# Fitting a minibinder to a MobA/MobL family protein

The surface this binder covers is an exposed β-strand, with a hydrophobic patch toward one end and arginine-rich loops toward the other. It belongs to a MobA/MobL family protein from Alphaproteobacteria, and the sequence here may be just one domain.

Target sequence: MYERTGAVHDYTRKSDIQHSEIMAPEGAPDWSLDRPALWNAVEASERRKNAQLAREVQLALPRELDADRQIALLRGFVRDEFVSRGMAADFPLHDHTGDGQAQPNAHVMLTMRSIDKTGFGLKVRDWRR

Starting binder, 83 residues: MIMIERLLLDEEDLEEIFENGEPDEEKALEFVKKNFGADAAIVDDINSKEEIVEKLKKSLENGSAFVVKDEDGRYVVYYAKKV

Predicted complex (target, then binder):
């Protein structure tokens, strides 16, 4: 969870990460694809001390797909459901093998606002449709 | 594929579910039904994110949500559906 507490959460430090990517809408600024730059810009764009800076979606991927197919499914879903609506998405894929079975899942961090060549726009609230 | 969304309620969301400074179950159900199309319950006896996720997975046939108070005293909607 990204919140204005002075902390940046870095999902890529975990040893079980199989894929990590930032996806942004066509025409988004180059800085939106740089993880520190993106999230510093998000923090700067919100005025309140305790503003929610990101939305979090967890996806439990089908374990019967191999890794390449899991990544393809994840990327397609993120593109079609979130990035197409103007959000940038920062998503690591984890495959944490706990006791007995692989549980591949992704933690998708989405910007609250749309992003285009000029920066951040309005908060996106209707992606659930 | 199973999607779990975690929504931290902001001040506007809280006004929709609070009555006299406390969460109102009927208003919370209406909020979740409107925004997620799901049935919900206010839950205050779950102590971990993993426990919430497991209960949500058992309810997936029609989509399910819980409104919970996290360890920091903030209200969070956990919503799960099969996608």
């Amino acid at each position: 969870m990204y919140e204005r507490t002075g902390a940046v959460h870095d999902y890529t430090r975990k040893s079980d990460i199989q894929h990590s990517e930032i996806m942004a809408p066509e025409g988004a600024p180059d800085w939106s694809l740089d993880r520190p730059a993106l999230w510093n810009a998000v923090e700067a764009s919100e005025r309140r001390k305790n503003a929610q800076l990101a939305r979090e979606v967890q996806l439990a991927l089908p374990r019967e797909l191999d890794a390449d197919r899991q990544i393809a499914l994840l990327r397609g879903f993120v593109r079609d459901e979130f990035v197409s609506r103007g959000m940038a998405a920062d998503f690591p894929l984890h495959d944490h093998t706990g006791d007995g079975q692989a549980q591949p899942n992704a933690h998708v961090m989405l910007t609250m606002r749309s992003i285009d060549k000029t920066g951040f726009g309005l908060k996106v609230r209707d992606w659930r449709r | 594929m199973i999607m779990i969304e975690r929504l931290l309620l902001d001040e506007e969301d809280l006004e929709e579910i609070f009555e006299n400074g406390e969460p109102d179950e009927e208003k919370a159900l209406e909020f979740v039904k409107k925004n997620f199309g799901a049935d919900a319950a206010i839950v205050d006896d779950i102590n971990s994110k993993e426990e919430i996720v497991e209960k949500l997975k058992k309810s997936l046939e029609n989509g399910s949500a819980f409104v919970v108070k996290d360890e920091d005293g903030r209200y969070v909607v956990y919503y799960a559906k099969k996608v």

Every structure and outcome below comes from computation, and none has been measured in an experiment.

At the start, the binder's first strand pairs with the target's, making backbone hydrogen bonds to target Glu56, Gln58 and Ala60. Each design introduces substitutions into the parent sequence, meaning the best binder so far, and is compared with it.

## 1. M3I + R74E

Binder Met3 lies against target Val57, Leu59 and Phe77, while binder Arg74, in the fourth strand, has no lasting contact. Suppose someone claims that M3I + R74E makes a better binder. Do you agree?

Prediction: Disagree; it is expected to bind far worse, and the parent stays.

The model finds no reliable placement for the binder. A branched side chain at the interface and a charge reversal elsewhere arrive together, so neither can be singled out.

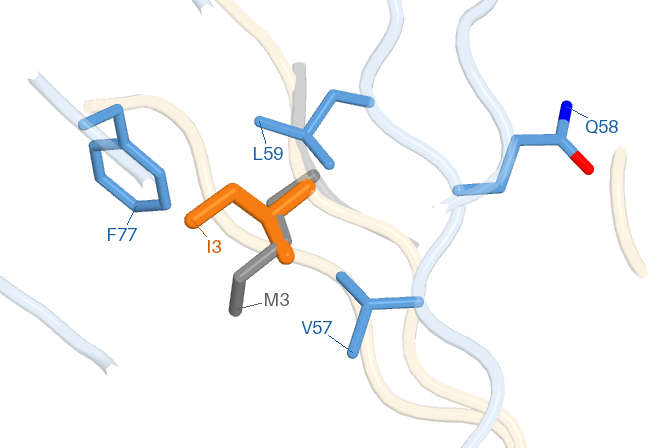
M3I beside target Val57, Gln58, Leu59 and Phe77, with the old side chain gray, the new one orange and target residues blue. Throughout, dashed lines are the polar contacts of just the one model drawn; the discussion ignores those that don't recur across predictions.

## 2. R74S

Binder Arg74, still without a regular partner, becomes a small, neutral serine. Can you tell whether R74S improves or worsens binding?

Prediction: Neither; it looks neutral, so the parent is retained.

Ser74 also makes no consistent contact. Elsewhere, binder Asn35 and Phe36 settle against target Arg128 and Trp127, respectively, without evident benefit. Position 74 apparently does not need its positive charge.

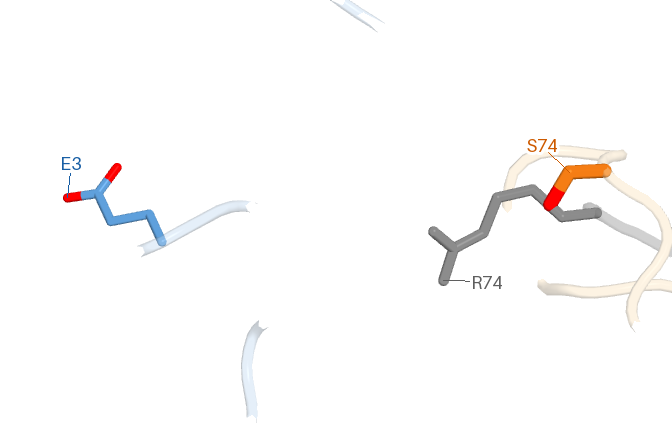
R74S, shown with target Glu3.

## 3. I4K + L7Y

Binder Ile4 pairs with target Gln58 through the backbone, and binder Leu7 has no stable contact. Could I4K + L7Y give a tighter hold?

Prediction: Yes, a tighter modelled hold. This becomes the parent sequence.

Lys4 keeps the backbone bond, and Tyr7 rests against target Arg55 and Met112. An aromatic ring suits both arginine's flat, charged end and methionine's flexible chain. That is a plausible source of the gain, though the substitutions are not tested separately.

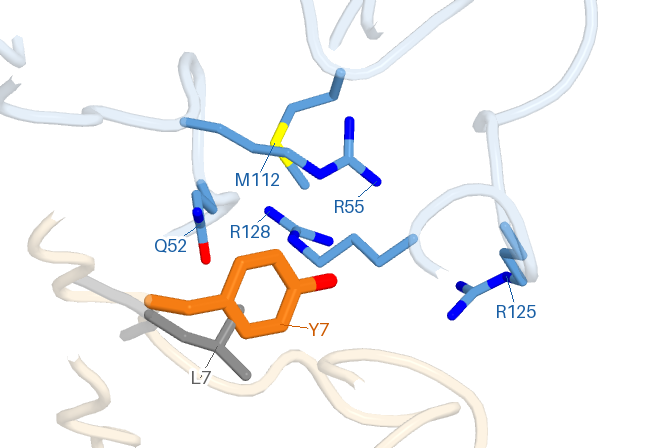
L7Y among target Gln52, Arg55, Met112, Arg125 and Arg128.

## 4. K4H + E11Q

Binder Lys4 makes the backbone bond to target Gln58, and binder Glu11, in the first helix, forms a salt bridge with target Arg48. Would K4H + E11Q be a gain or a loss?

Prediction: Neither one. The parent stays.

His4 preserves the bond, which does not involve the side chain. Gln11 loses touch with the target, so the salt bridge seems dispensable here, unless histidine offsets its loss.

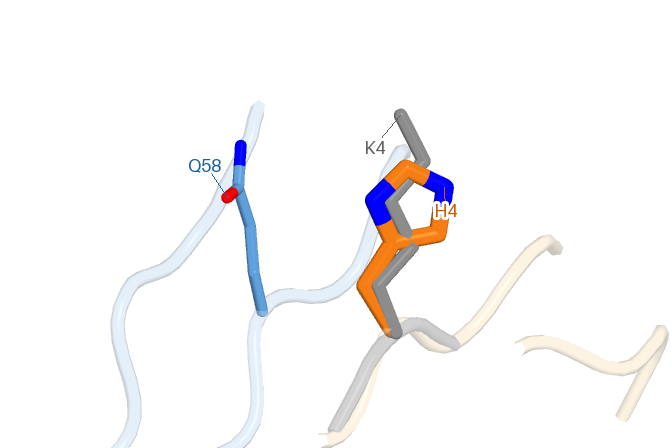
K4H next to target Gln58.

## 5. I2F + E12Y

Binder Ile2 pairs with the backbone of target Ala60, and binder Glu12 forms a salt bridge with target Arg125. What does I2F + E12Y do to binding?

Prediction: It impairs binding severely and is discarded.

No dependable complex emerges. Removing an acid from beside a basic loop may hurt, as may a bulky ring on the paired strand.

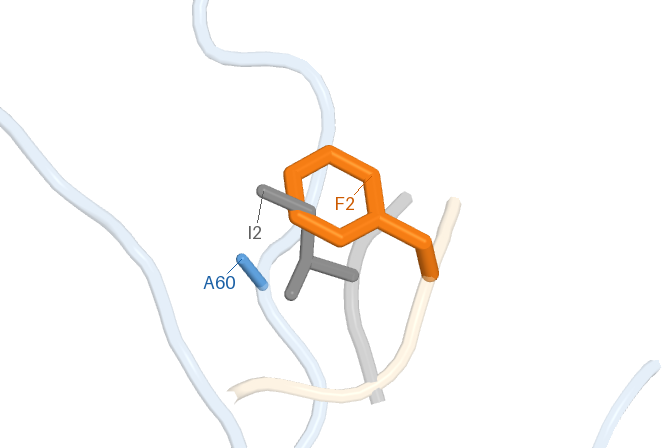
I2F next to target Ala60.

## 6. M1F

Binder Met1 nestles among target Leu59, Leu61, Leu73 and Phe77. Should M1F be considered a gain-of-binding variant?

Prediction: No, it loses binding, and Met1 stays.

Phe1 reaches the same residues and adds target Pro62, so more contact need not mean a better design. Unbranched, flexible methionine may simply conform better to this patch.

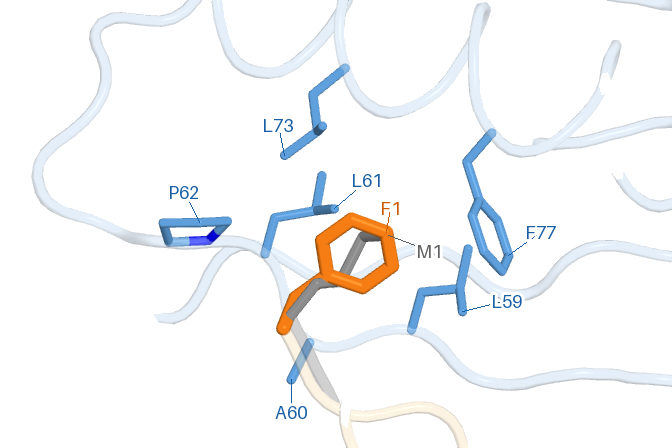
M1F with target Leu59, Ala60, Leu61, Pro62, Leu73 and Phe77.

## 7. R6M + L9F

Binder Arg6 only grazes target Glu56, and binder Leu9, in the loop after the first strand, just brushes target Gln52. The claim is that R6M + L9F outperforms the parent. Agree or disagree?

Prediction: Disagree; computed binding is far worse, and the parent stands.

The binder's position becomes uncertain. Such faint original contacts do not explain so large a loss.

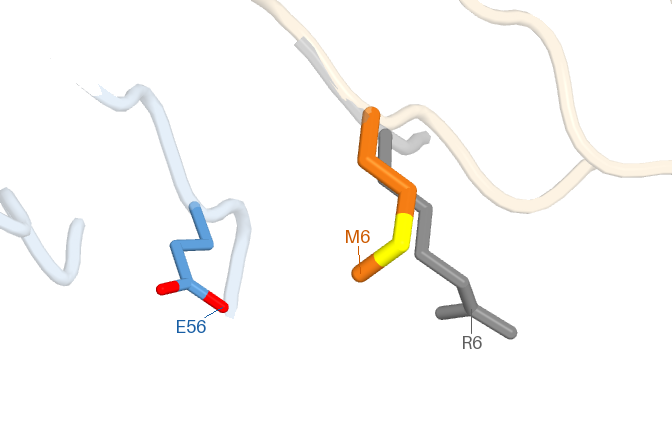
R6M beside target Glu56.

## 8. F36N

Binder Phe36, in the second helix, makes glancing contact with target Arg128. Does F36N improve or worsen binding?

Prediction: Neither; it comes out about level and is not kept.

Asn36 skims target Trp127 instead, and binder Glu5 stops resting on target Val57. Phenylalanine appears to contribute little here.

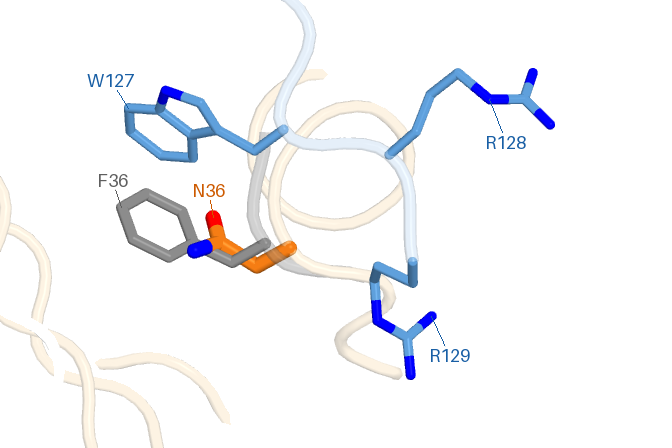
F36N near target Trp127, Arg128 and Arg129.

## 9. M1L + E11D

Binder Met1 occupies the hydrophobic patch, and binder Glu11 pairs with target Arg48. Could the conservative substitutions M1L + E11D tighten the hold?

Prediction: No, a looser hold is expected. The parent remains.

Leu1 touches the same target residues, and Asp11 keeps the salt bridge, so the contacts leave the loss unexplained. A preference for methionine's shape would agree with design 6, but the shorter acid could also matter.

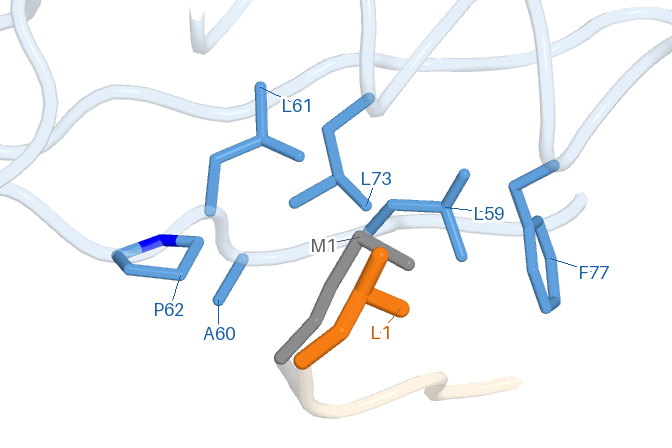
M1L with target Leu59, Ala60, Leu61, Pro62, Leu73 and Phe77.

## 10. F36W + K55Q

Binder Phe36 lightly touches target Arg128, while binder Lys55, in the third helix, has no regular contact. Would F36W + K55Q be a gain or a loss?

Prediction: A gain. Both substitutions enter the parent sequence.

Trp36 just reaches target Arg55, and binder Gln55 remains unengaged. Binder Glu5 gains a salt bridge to target Arg55. Binder Asp10 hydrogen-bonds to the backbone of target Gln52, while binder Leu8 stops packing there. Binder Asp10 and Glu12 lose their salt bridges to target Arg125, and Glu12 nears the like-charged target Glu46. The benefit may come from this rearrangement, with neither substitution clearly responsible.

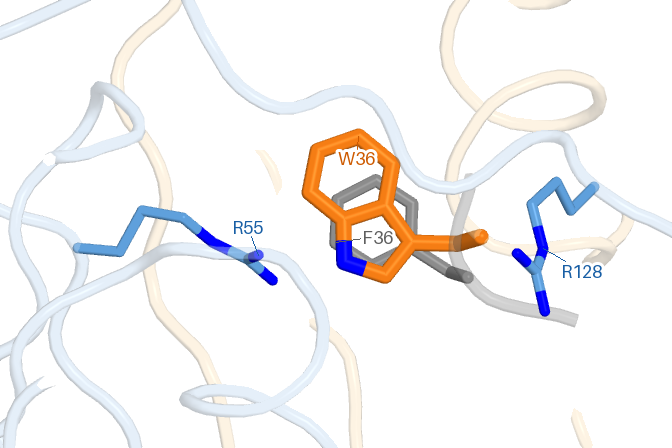
F36W near target Arg55 and Arg128.

## 11. E12N

Binder Glu12 now sits near target Glu46, forms a salt bridge with target Arg113 and leans on target Lys123. What does E12N do to binding?

Prediction: It impairs binding greatly, so Glu12 stays.

Asn12 turns to target Arg48, touching it and making a hydrogen bond. Binder Asp13 loses its salt bridge to target Lys123, and binder Phe31 and Asn35 let go of target Arg125 and Asp126, respectively. Glutamate's charge and reach probably anchor this region, outweighing repulsion from the nearby acid.

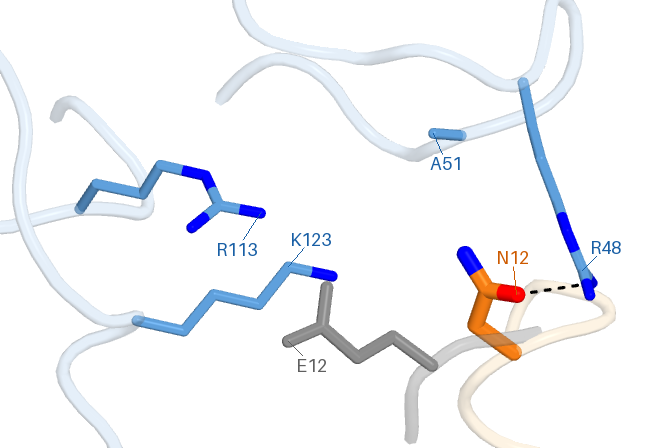
E12N among target Arg48, Ala51, Arg113 and Lys123.

## 12. E11S + E12D

Binder Glu11 lies along target Arg48 in a salt bridge, and binder Glu12 engages target Arg113 and Lys123. Does E11S + E12D count as a gain-of-binding variant?

Prediction: No, it loses binding and is set aside.

Ser11 hardly reaches target Arg48, and Asp12 finds no lasting partner. Binder Asp13, Phe31 and Asn35 lose the same contacts as in design 11. Aspartate may be too short despite its charge, although serine could share the blame.

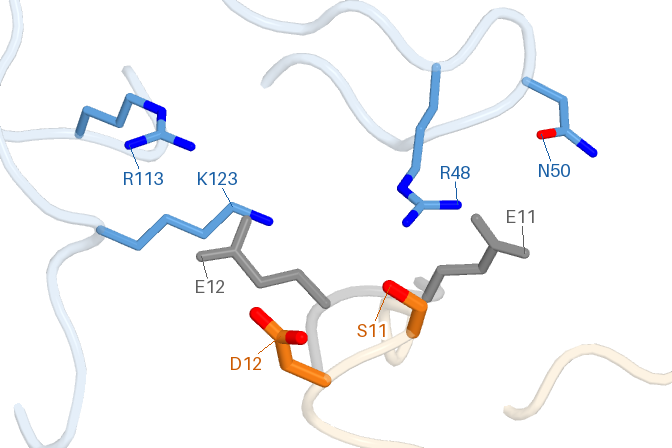
E11S + E12D with target Arg48, Asn50, Arg113 and Lys123.

## 13. M3I + Y7R

Binder Met3 contacts target Val57, Leu59 and Phe77. Binder Tyr7 rests on target Arg55 and Met112 and hydrogen-bonds to target Arg125. Would you agree that M3I + Y7R makes a better binder?

Prediction: Disagree; it is expected to bind worse. The parent is unchanged.

Ile3 keeps methionine's partners, but Arg7 puts positive charge near target Arg55, Lys123 and Arg125. Binder Phe31 and Asn35 again lose their loop contacts. Repulsion and the missing ring are likely causes, though isoleucine is not cleared.

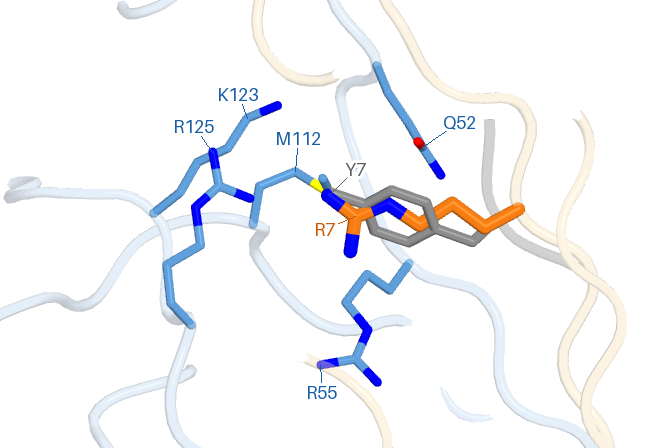
Y7R among target Gln52, Arg55, Met112, Lys123 and Arg125.

## 14. Y7H

Binder Tyr7, with its ring against target Arg55 and Met112 and its hydrogen bond to target Arg125, becomes histidine. Can you tell whether Y7H improves or worsens binding?

Prediction: It worsens it, and Tyr7 stays.

His7 only skims target Gln52, Arg55 and Trp127. Binder Glu5 loses target Arg55 and Val57, and binder Asp10 loses its bond to target Gln52. Binder Asp10 and Glu12 return to target Arg125, and binder Arg6 pairs with target Glu56 through the backbone. The smaller ring apparently cannot span tyrosine's site.

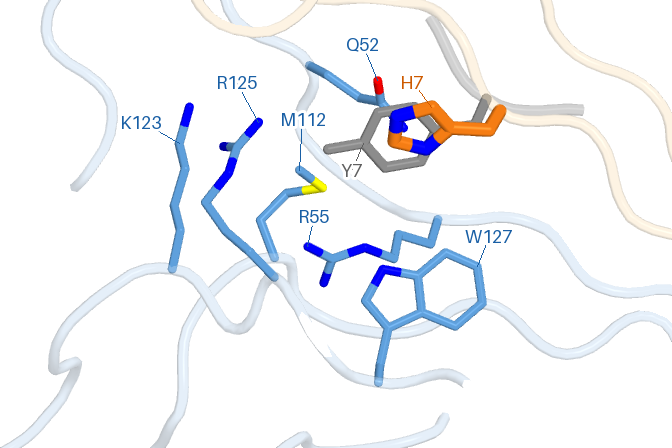
Y7H with target Gln52, Arg55, Met112, Lys123, Arg125 and Trp127.

## 15. E12Y + N35K

Binder Glu12 engages target Arg113 and Lys123, and binder Asn35 hydrogen-bonds to the backbone of target Asp126. Could E12Y + N35K give a tighter hold?

Prediction: No, a far looser one. Neither substitution is kept.

The model cannot place the binder with confidence, as in design 5, which also carries E12Y. Losing glutamate is a likely contributor, and lysine may also be unwelcome beside this basic loop.

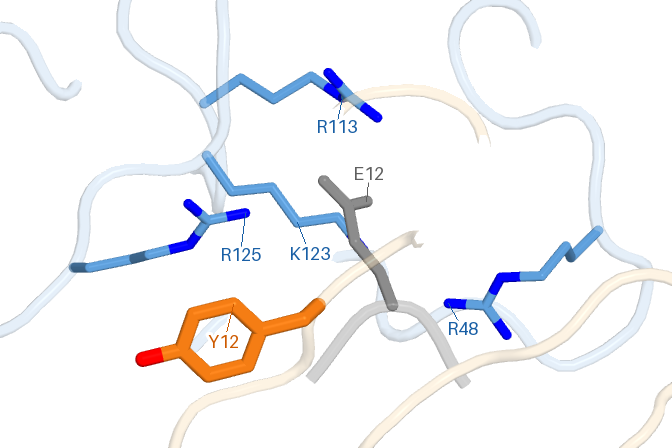
E12Y near target Arg48, Arg113, Lys123 and Arg125.

## 16. Y7E

Binder Tyr7 sits against target Arg55, Met112 and Arg125. Would Y7E be a gain or a loss?

Prediction: A loss, so the parent stands.

Glu7 touches target Arg55 and forms salt bridges with it and target Arg128, but the binder shifts. Binder Glu5 trades target Arg55 and Val57 for Trp127, binder Leu8 loses a hydrogen bond to target Gln52, and binder Asp10 and Glu12 pair with target Arg125. Complementary charge seems unable to replace tyrosine's fit.

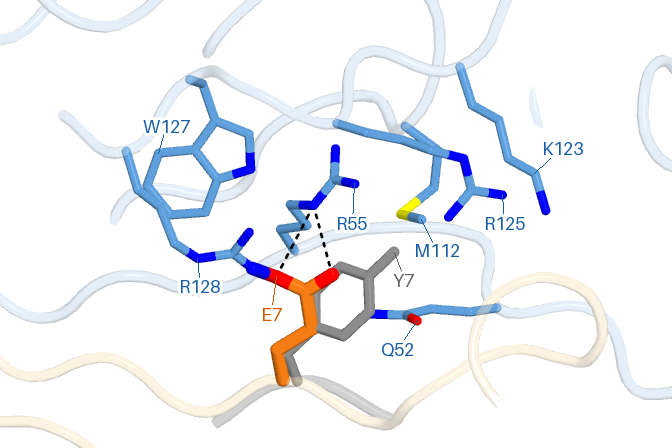
Y7E among target Gln52, Arg55, Met112, Lys123, Arg125, Trp127 and Arg128.

## 17. D10W + K34L

Binder Asp10 hydrogen-bonds to the backbone of target Gln52 and forms a salt bridge with target Lys123. Binder Lys34 brushes target Asp126. What does D10W + K34L do to binding?

Prediction: It impairs binding sharply and is dropped.

No trustworthy arrangement is found. Tryptophan cannot reproduce aspartate's salt bridge and may crowd the loop, but leucine's share is unknown.

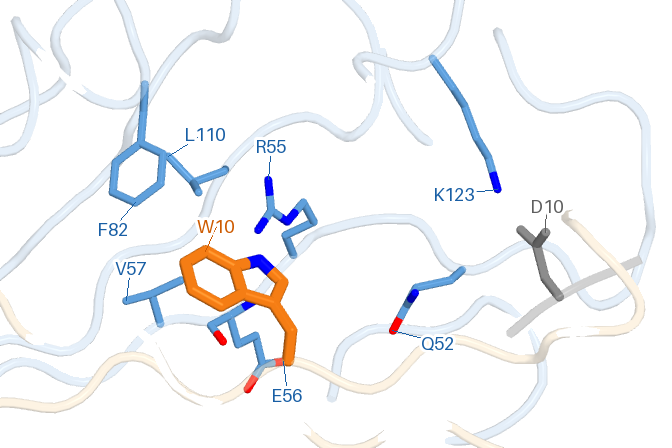
D10W overlaid on the parent's pose, with target Gln52, Arg55, Glu56, Val57, Phe82, Leu110 and Lys123.

## 18. A28V

Binder Ala28, in the second helix, has no persistent contact with the target. Should A28V be considered a gain-of-binding variant?

Prediction: Yes, it gains binding and becomes the parent sequence.

Val28 does not engage the target either, so contacts offer no explanation. Valine might fill space within the binder and steady this helix.

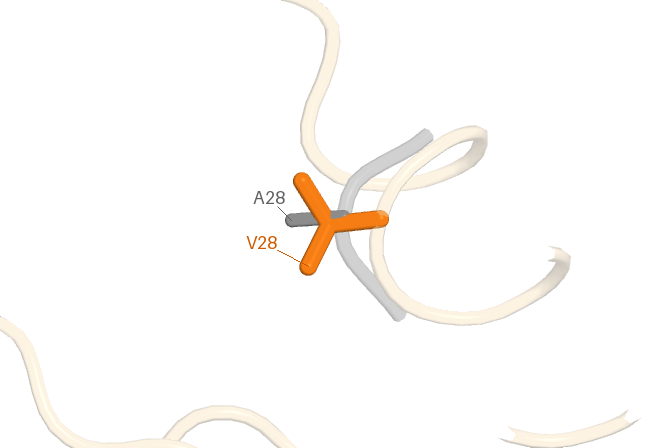
A28V, with no target residue near enough to be drawn.

## 19. W36E

Binder Trp36 now rests against target Trp127. The claim is that W36E yields a better binder. Agree or disagree?

Prediction: Disagree; modelled binding is far worse, and Trp36 stays.

Glu36 only grazes target Trp127 and Arg128. Binder Tyr7 loses target Arg125 and Trp127, and binder Glu5 loses target Val57. Tryptophan may help organize these neighbors. Because asparagine is tolerated in an earlier parent, glutamate's charge or the changed surroundings may matter as much as the lost ring.

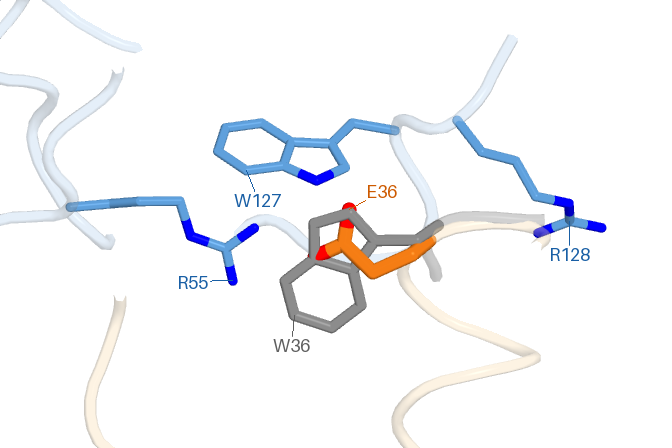
W36E near target Arg55, Trp127 and Arg128.

## What this target asks of a binder

The best design is design 18, carrying I4K + L7Y + A28V + F36W + K55Q. It is predicted to bind far better than the starting sequence, with a confidently modelled interface.

Final binder: MIMKERYLLDEEDLEEIFENGEPDEEKVLEFVKKNWGADAAIVDDINSKEEIVEQLKKSLENGSAFVVKDEDGRYVVYYAKKV

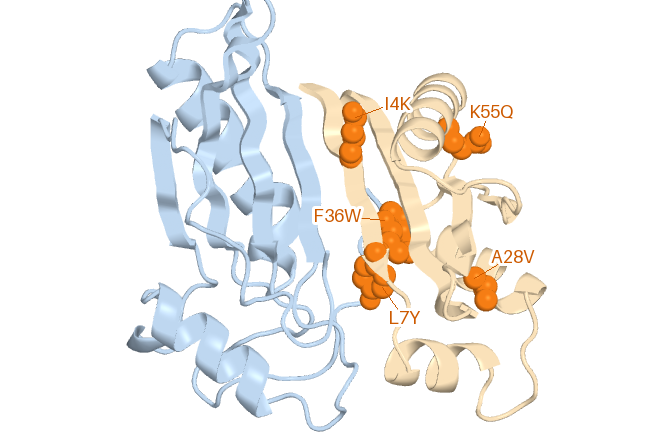
The final complex, with the target pale blue, the binder pale orange and side chains that differ from the start as orange spheres.

The predictions favor a first strand that pairs with target Gln58 and Ala60 through the backbone and presents Met1 and Met3 to the hydrophobic patch around target Phe77. Methionine is preferred over phenylalanine at binder position 1. At position 7, tyrosine does best, contacting target Arg55, Met112, Arg125 and Trp127.

Around the basic loops, the models favor acids with enough reach, above all binder Glu12 toward target Arg113. Binder Glu5, Asp10, Asp13, Glu15 and Glu16 add salt bridges, while Glu11 looks more expendable. In the second helix, the favored arrangement has Phe31, Lys34, Asn35 and Trp36 against target Arg125 through Arg128, with valine at binder position 28.

The predictions argue against shortening or neutralizing binder Glu12, replacing Tyr7 with a smaller ring or a charged side chain, and putting glutamate at position 36.